A Minibinder for the Chi Subunit of DNA Polymerase III

The target was the chi subunit of DNA polymerase III from Gammaproteobacteria. The site chosen on it poses a mixed chemical problem. Greasy side chains (Phe6, Ile8, Phe124 and Leu134) lie among positively charged arginines (Arg117, Arg121, Arg128 and Arg138) and the histidines His135 and His136. A binder must cover the greasy part while giving the charged and polar groups suitable partners. Every structure and outcome below was computed; no protein was made or tested, so the binding effects are predictions.

Target sequence: MTRVDFYILADADPGQRDHYTCRLVEKAWRRGLRIFIHCADEADAAQLDERLWTFRDRAFLPHERSPGSDDTAVVLGSGDQPPATFDLLVNRAPEPPLFFSQFERVAEVVNQDPAVRDPGRRRFAFYRDRGYSLHHHRIEEAAA

The starting binder, of 84 residues, met this site mainly with helices 2 and 3. In its model, Asp26 and Glu33 on helix 2 and Glu67 on helix 3 formed salt bridges with target arginines. Phe70, Met73, Leu74 and Tyr75 on helix 3 packed against the target, as did Phe78 in the loop that follows.

Starting binder sequence: NEEITEEEFEQALAFVFANSKMSPEDREEFLREAEAAYERYERALAEAKERGDEEEIEAAAEQFINELMFLIMLYGGFLEEENQ

Structure prediction before any mutation:
Amino acid sequence: MTRVDFYILADADPGQRDHYTCRLVEKAWRRGLRIFIHCADEADAAQLDERLWTFRDRAFLPHERSPGSDDTAVVLGSGDQPPATFDLLVNRAPEPPLFFSQFERVAEVVNQDPAVRDPGRRRFAFYRDRGYSLHHHRIEEAAA
Amino acid sequence: NEEITEEEFEQALAFVFANSKMSPEDREEFLREAEAAYERYERALAEAKERGDEEEIEAAAEQFINELMFLIMLYGGFLEEENQ
Repeated sequence: MTRVDFYILADADPGQRDHYTCRLVEKAWRRGLRIFIHCADEADAAQLDERLWTFRDRAFLPHERSPGSDDTAVVLGSGDQPPATFDLLVNRAPEPPLFFSQFERVAEVVNQDPAVRDPGRRRFAFYRDRGYSLHHHRIEEAAA
Repeated sequence: NEEITEEEFEQALAFVFANSKMSPEDREEFLREAEAAYERYERALAEAKERGDEEEIEAAAEQFINELMFLIMLYGGFLEEENQ
């Protein structure tokens, strides 16, 4: 049964949310997981795509836009259903994608911006009402 | 004694309101959701007690605490860290 993890950031900065998302994806990728990032729309996908290339100076995180090759472990999409070969869904859309339950895990990264937090509250209620395993992680910014 | 009393729940709510910034609208919605969660807990607890199932009693409390912590994080932002 799908496990859902909420990573709740202390600030409202969209840049920090995107940065944390990239770090989360990199950590999962280094563990050998295949990750599908469900973006809110094509603009969100394009922006996060660029950030995945630039979020760390010396890291190389191979990724592609959907549909992606069979060999690529990190794929971004904004409406396409991926094959059932991915391990982790990172959701950036206001609603969970209809295919979320084919994943072993779902990651939800929310912050204190009402535009992010309010849809996040609705997604929490959605998962809770369906009986999914829910876990929360308080994320504080490290001082420099 | 693993049960969460109504008094303990009220004290937790008072702590949250004293230590978080919420708009009046967010506070009202948070309270509504938290009370609904406690009502669900009370029903689960009563059913577990009727079955005499100690594991269900503990699970009901854990589920309520987990849900309350989610609500606090989603509505109240970050509370001051506990020193203990």

Step 1 tested E67Q, on helix 3 of the binder. Seemingly, the E67Q variant's predicted affinity for the target, compared with that of the starting design, was lower. Glu67 had lain against the target's Arg128 and formed a salt bridge with it. Gln67 could not be placed reliably in the model. Glutamine has no charge, so the loss of that salt bridge probably contributed. The starting design was kept.

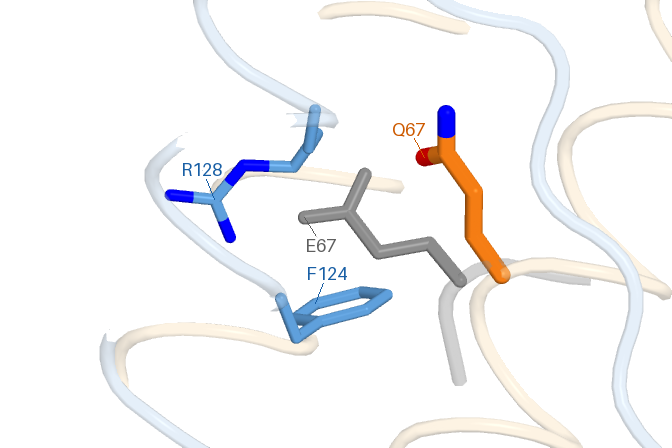
E67Q, with the old side chain in gray, the new one in orange and the target's Phe124 and Arg128 in blue. Throughout, dashed lines are the polar contacts of just the one model drawn; only those that persist from model to model count as bonds in the text.

Step 2 tested F70I, one helical turn further along helix 3. In the event of F70I, predicted affinity for the target would probably increase, and by a large margin. Phe70 had packed on the target's Phe6, Phe124, Leu134, His135 and His136. Ile70 kept Phe6, Phe124 and His136 and added Ile8. Nearby, the binder's Gln63 gained side-chain hydrogen bonds to the backbone of Tyr132 and Leu134. A smaller greasy side chain may simply have suited this crowded spot better. The F70I variant became the best design so far.

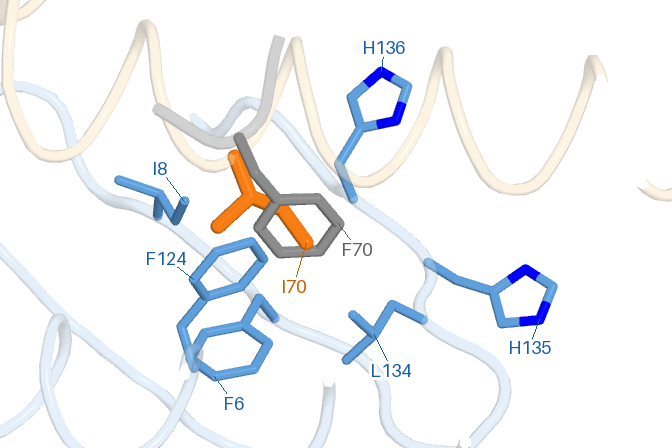
F70I beside the target's Phe6, Ile8, Phe124, Leu134, His135 and His136.

Step 3 combined M69L and Y75N, both on helix 3. The pair appeared to impair predicted binding to the target severely. Leu69 still packed on His136, as Met69 had. Tyr75 had packed on Arg121, whereas Asn75 made only slight contact with Arg117 and Arg121, and the binder's Asp26 lost its salt bridge with Arg121. The loss of an aromatic ring beside Arg121 is a plausible cause, though the two mutations were not separated. The best design so far was unchanged.

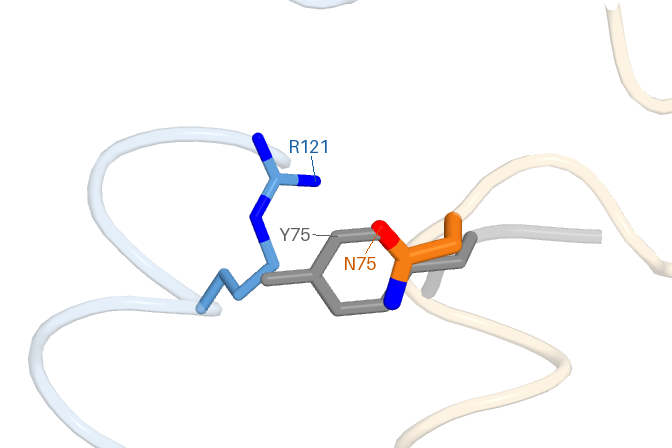
Y75N beside the target's Arg121.

Step 4 combined N66W and E67W, neighbors on helix 3. Seemingly, the double variant's predicted affinity for the target, compared with that of the best design so far, was far lower. Asn66 had formed hydrogen bonds with His136 and with the backbone of Leu134 and His136, while Glu67 had packed on Phe124, Arg128 and Leu134. Neither tryptophan settled into a dependable position. Two bulky side chains were probably too much for this stretch, but the share of each is unknown. The design from step 2 was kept.

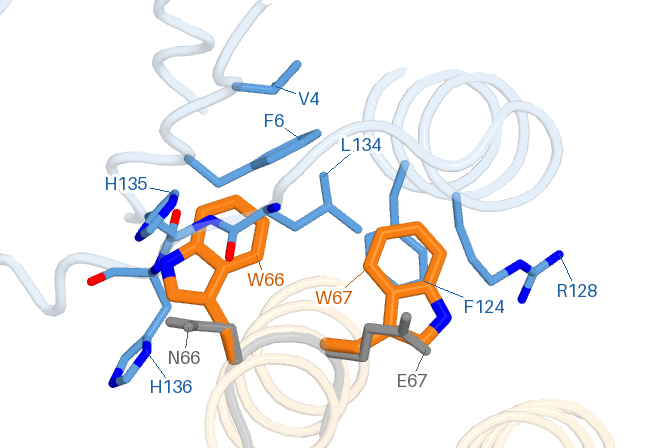
N66W and E67W laid onto the earlier design's pose, near the target's Phe124, Arg128, Leu134, His135 and His136.

Step 5 tested M73Y, on the face of helix 3 near the target's strands. In the event of M73Y, predicted affinity for the target would probably decrease. Met73 had packed on Ile8, His136 and Arg138, and its backbone had hydrogen-bonded to Gln112. Tyr73 kept only Ile8 and Arg138. Ile70 and Leu74 also lost their packing on Ile8, perhaps because the larger ring disturbed its neighbors. The mutation was not carried forward.

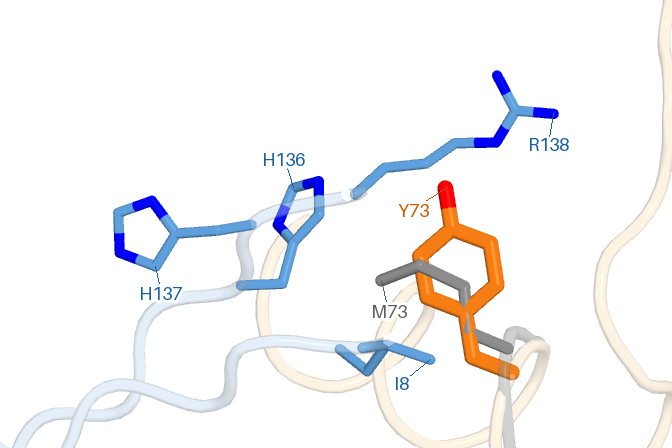
M73Y beside the target's Ile8, His136, His137 and Arg138.

Step 6 combined A37I, on helix 2, with F78L, in the loop after helix 3. The pair appeared to improve predicted binding to the target. Ala37 had made no steady contact with the target; Ile37 packed on Phe124 and Arg128. Leu78 kept Phe78's packing on Ile8, Leu9, Ala10 and Arg138 but gave up Ile139 and Glu140. The added greasy contact at position 37 may have helped, although nothing here isolates it from F78L. Both mutations were carried forward in the new best design so far.

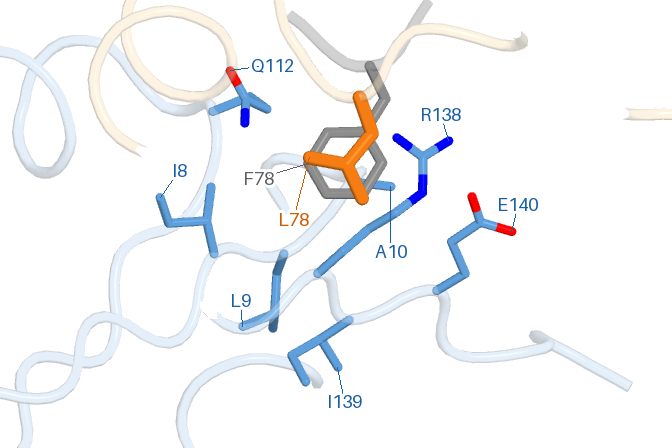
F78L beside the target's Ile8, Leu9, Ala10, Gln112, Arg138, Ile139 and Glu140.

Step 7 combined Q63L, on helix 3, with L78E, in the loop. Seemingly, the double variant's predicted affinity for the target, compared with that of the best design so far, was lower. Gln63 had hydrogen-bonded to the backbone of Tyr132; Leu63 could not, and made only slight contact there. Glu78 lost the packing on Ile8 and Leu9 and merely brushed Ala10 and Arg138. A charged side chain is a poor replacement for a greasy one in such a place, but either mutation could have contributed. The design from step 6 was kept.

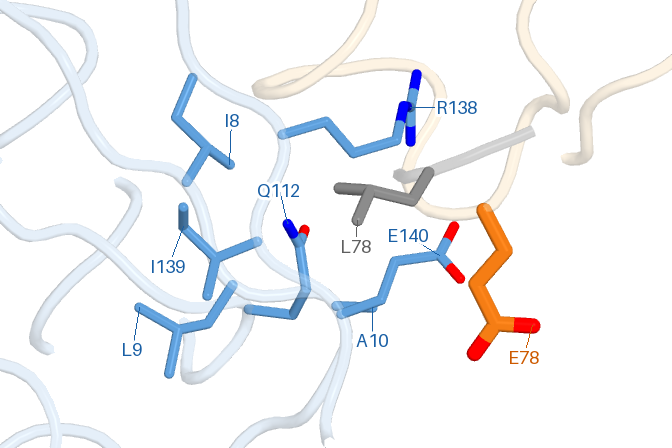
L78E beside the target's Ile8, Leu9, Ala10, Gln112, Arg138, Ile139 and Glu140.

Step 8 combined I37Y, on helix 2, with L74M, on helix 3. In the event of this pair, predicted affinity for the target would probably decrease greatly. Ile37 had packed on Phe124 and Arg128, and Leu74 on Ile8, Val110, Arg121 and Phe124. The model fixed neither replacement with any certainty. The wider tyrosine and the more flexible methionine may both have fitted poorly, but their effects cannot be divided. The best design so far stood.

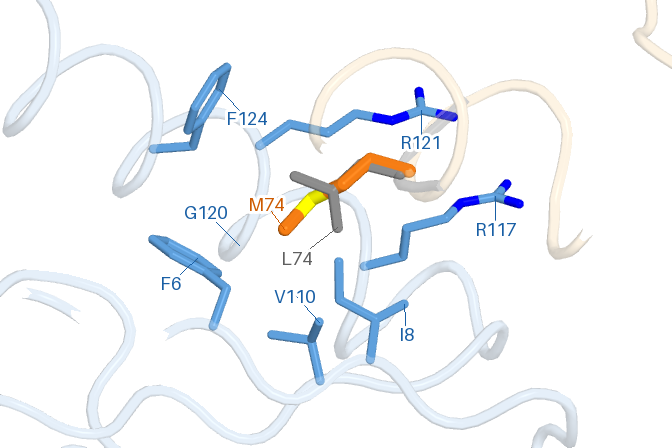
L74M near the target's Ile8, Val110, Arg117, Gly120, Arg121 and Phe124.

Step 9 tested N66Q, on helix 3. N66Q appeared to have almost no effect on predicted binding to the target. Gln66 kept the packing on Leu134 and His135 and the hydrogen bonds to His136 and its backbone, losing only the one to the backbone of Leu134. Both side chains are polar amides, which probably explains the small difference. Asn66 was retained.

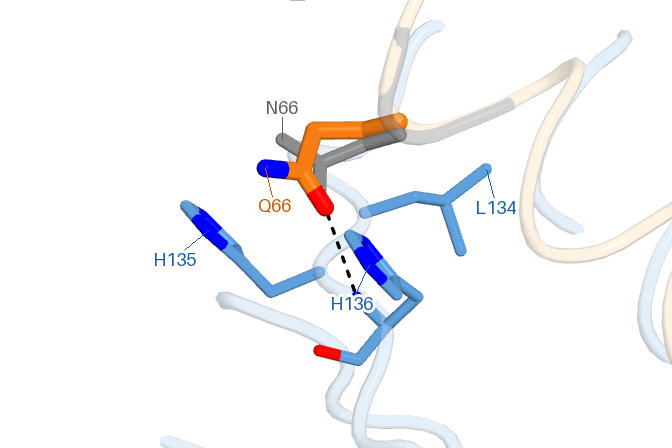
N66Q beside the target's Leu134, His135 and His136.

Step 10 combined D26N, on helix 2, with L79Y, in the loop. Seemingly, the double variant's predicted affinity for the target, compared with that of the best design so far, was lower. Asn26 replaced a salt bridge with Arg121 by an uncharged hydrogen bond. Tyr79 gained packing on Leu9, Ala10, Gln112 and Arg138, but Leu78 lost its contacts with Ile8, Leu9 and Ala10. The new ring may have displaced Leu78, and the lost charge may also have mattered. Neither mutation was carried forward.

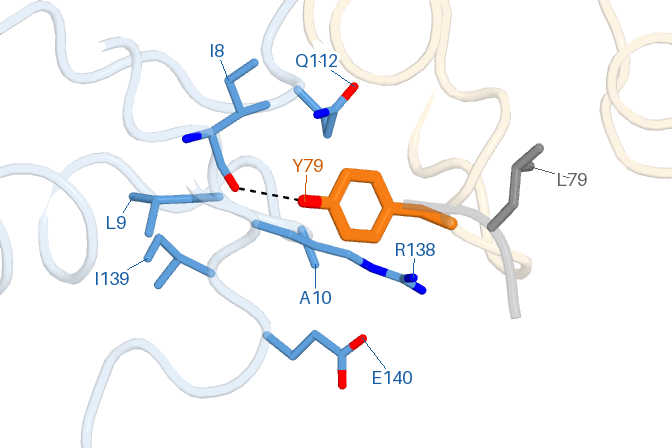
L79Y beside the target's Ile8, Leu9, Ala10, Gln112, Arg138, Ile139 and Glu140.

Step 11 returned to helix 3 with N66E. In the event of N66E, predicted affinity for the target would probably stay about the same. Glu66 still packed on His135 and hydrogen-bonded to His136 and its backbone, though it lost its contacts with Leu134. The preserved polar link to His136 may account for the tolerance. The best design so far kept Asn66.

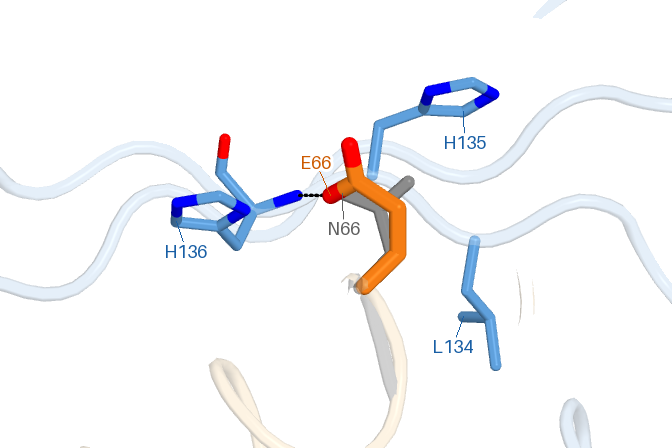
N66E beside the target's Leu134, His135 and His136.

Step 12 tested Y75W, near the end of helix 3. Y75W appeared to impair predicted binding to the target. Trp75 still packed on Arg121 and even added Phe124, yet Leu74 lost its packing on Phe124 and Ile70 lost Leu134. The larger ring system probably gained its contact at its neighbors' expense. Tyr75 was kept.

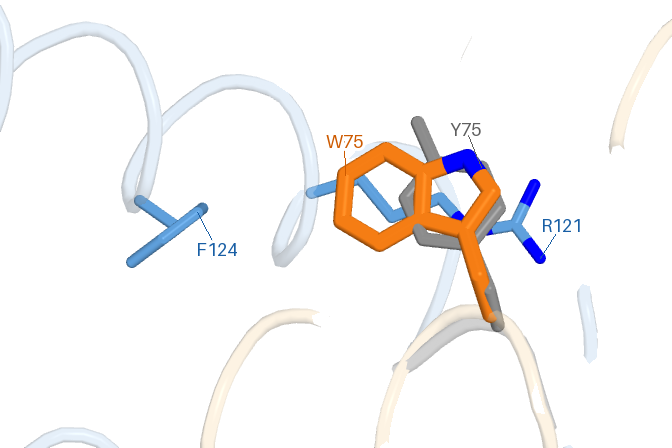
Y75W beside the target's Arg121 and Phe124.

Step 13 tested Y75V at the same position. Seemingly, the Y75V variant's predicted affinity for the target, compared with that of the best design so far, was far lower. Val75 hardly reached Arg117 and Arg121. Asp26 lost its salt bridge with Arg121, the backbone of Leu74 lost its hydrogen bond to the same arginine, and Ile37 lost Phe124. A small side chain without a ring probably left Arg121 poorly covered. Tyr75 stayed in place.

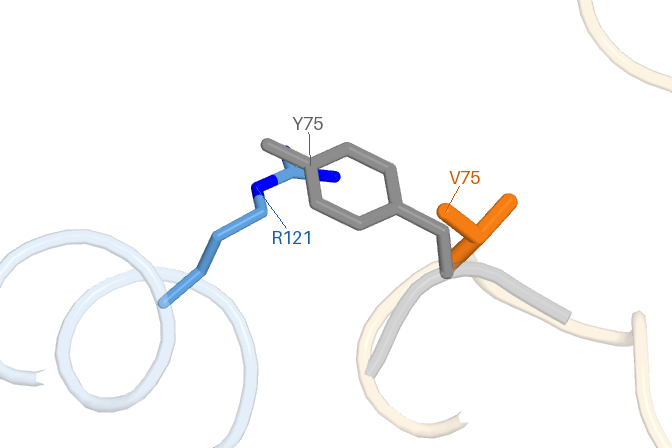
Y75V beside the target's Arg121.

Step 14 tested R40K, on helix 2. In the event of R40K, predicted affinity for the target would probably stay about the same. Arg40 had hydrogen-bonded to the backbone of Arg128 despite sitting close to that residue's like charge. Lys40 kept the hydrogen bond. Both side chains are long and positive, which probably made them interchangeable here. Arg40 was retained.

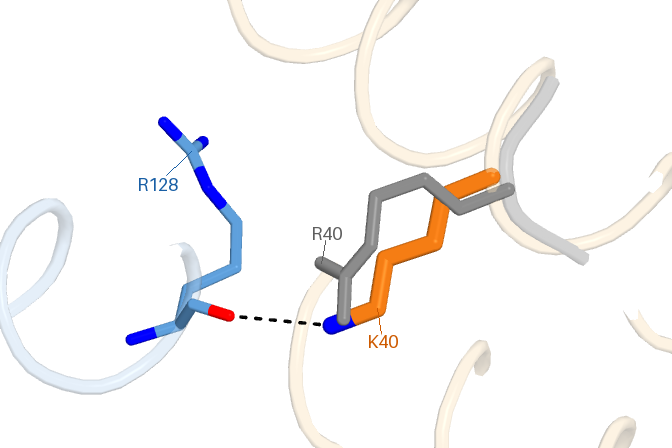
R40K beside the target's Arg128.

Step 15 combined I70F and Y75Q on helix 3, the first restoring the starting residue. The pair appeared to impair predicted binding to the target severely. Ile70 had packed on Phe6, Phe124, Leu134 and His136, and Tyr75 on Arg121. The positions of both new side chains were uncertain in the model. The larger ring at 70 and the missing ring at 75 may each have cost something, but the pair leaves their shares open. The design from step 6 remained the best.

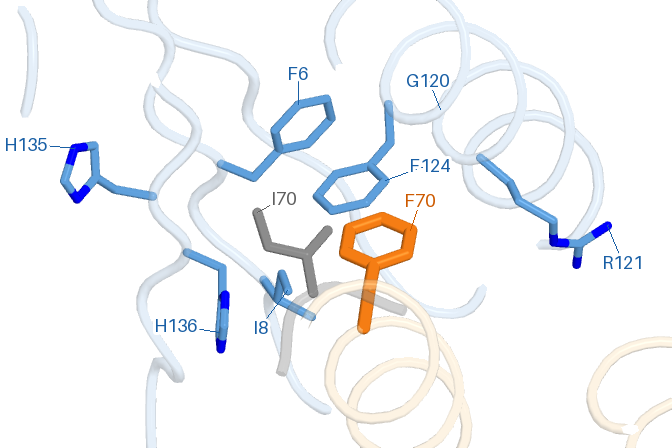
I70F near the target's Phe6, Ile8, Gly120, Arg121, Phe124, His135 and His136.

Step 16 combined L74Y and Y75F, adjacent on helix 3. Seemingly, the double variant's predicted affinity for the target, compared with that of the best design so far, was far lower. Tyr74 packed on Arg117, Gly120, Arg121 and Phe124 but lost Ile8 and Val110. Phe75 still packed on Arg121. Asp26 lost its salt bridge with Arg121, although Glu29 gained one. The bulkier residue at 74 may have disturbed the greasy packing; the effect of Y75F alone remains unknown. Neither was carried forward.

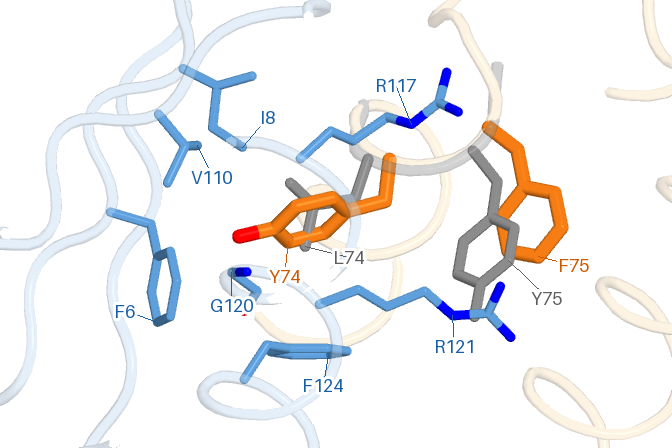
L74Y and Y75F beside the target's Phe6, Ile8, Val110, Arg117, Gly120, Arg121 and Phe124.

Step 17 tested N66H, on helix 3. In the event of N66H, predicted affinity for the target would probably stay about the same. His66 packed on Leu134 and His135 and hydrogen-bonded to both His135 and His136, while Ile70 lost its packing on Leu134. Another polar side chain able to hydrogen-bond seems to have served as well as asparagine. Asn66 was kept.

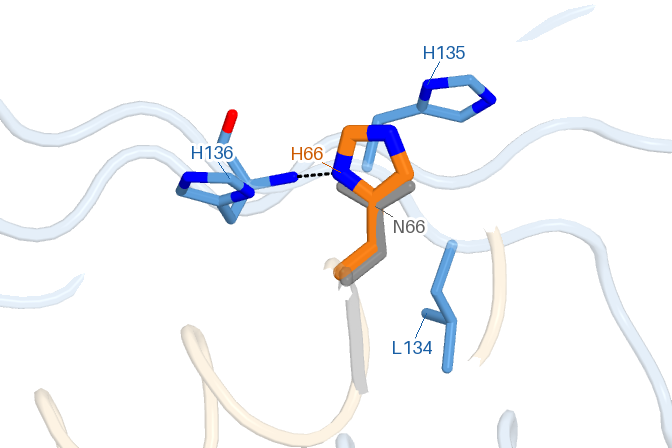
N66H beside the target's Leu134, His135 and His136.

The best design overall was therefore the one from step 6, carrying F70I, A37I and F78L. Its predicted affinity was far higher than that of the starting design.

Final binder sequence: NEEITEEEFEQALAFVFANSKMSPEDREEFLREAEAIYERYERALAEAKERGDEEEIEAAAEQFINELMILIMLYGGLLEEENQ

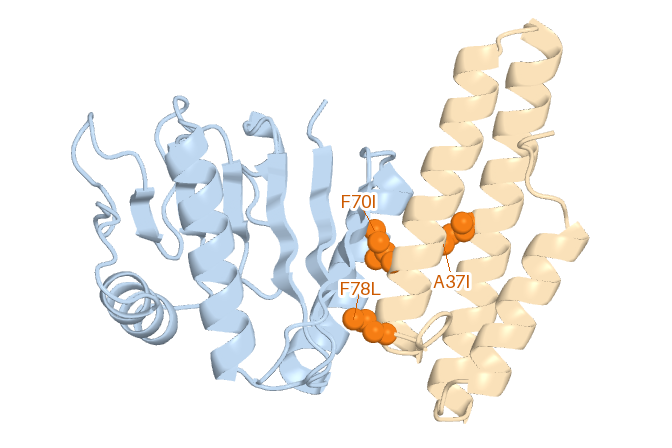
The whole final complex, with the target in pale blue, the binder in pale orange and the side chains that differ from the start as orange spheres.

For this target, the predictions favor a greasy core on helix 3, bordered by charged and polar partners. Position 70 favors isoleucine over phenylalanine, most clearly from F70I alone. Met73 was preferred to tyrosine. Leu74 also looks well suited, since both variants that replaced it fared far worse, though each carried a second mutation. Position 75 favors tyrosine: valine and tryptophan were each worse alone, so a ring over Arg121 seems useful but a larger one does not. Isoleucine at 37 and leucine at 78 were favored together, and their separate worth is unresolved.

Around this core, acids suit the arginines. Glu67, facing Arg128, was preferred to glutamine, and Asp26, facing Arg121, is probably worth keeping, though it was tested only alongside L79Y. Position 66 accepts asparagine, glutamine, glutamate or histidine, all able to hydrogen-bond with His136, and position 40 accepts arginine or lysine. The predictions advise against tryptophans together at 66 and 67, and they give reason for caution about a charge at 78 or extra bulk at 73, 74 and 75.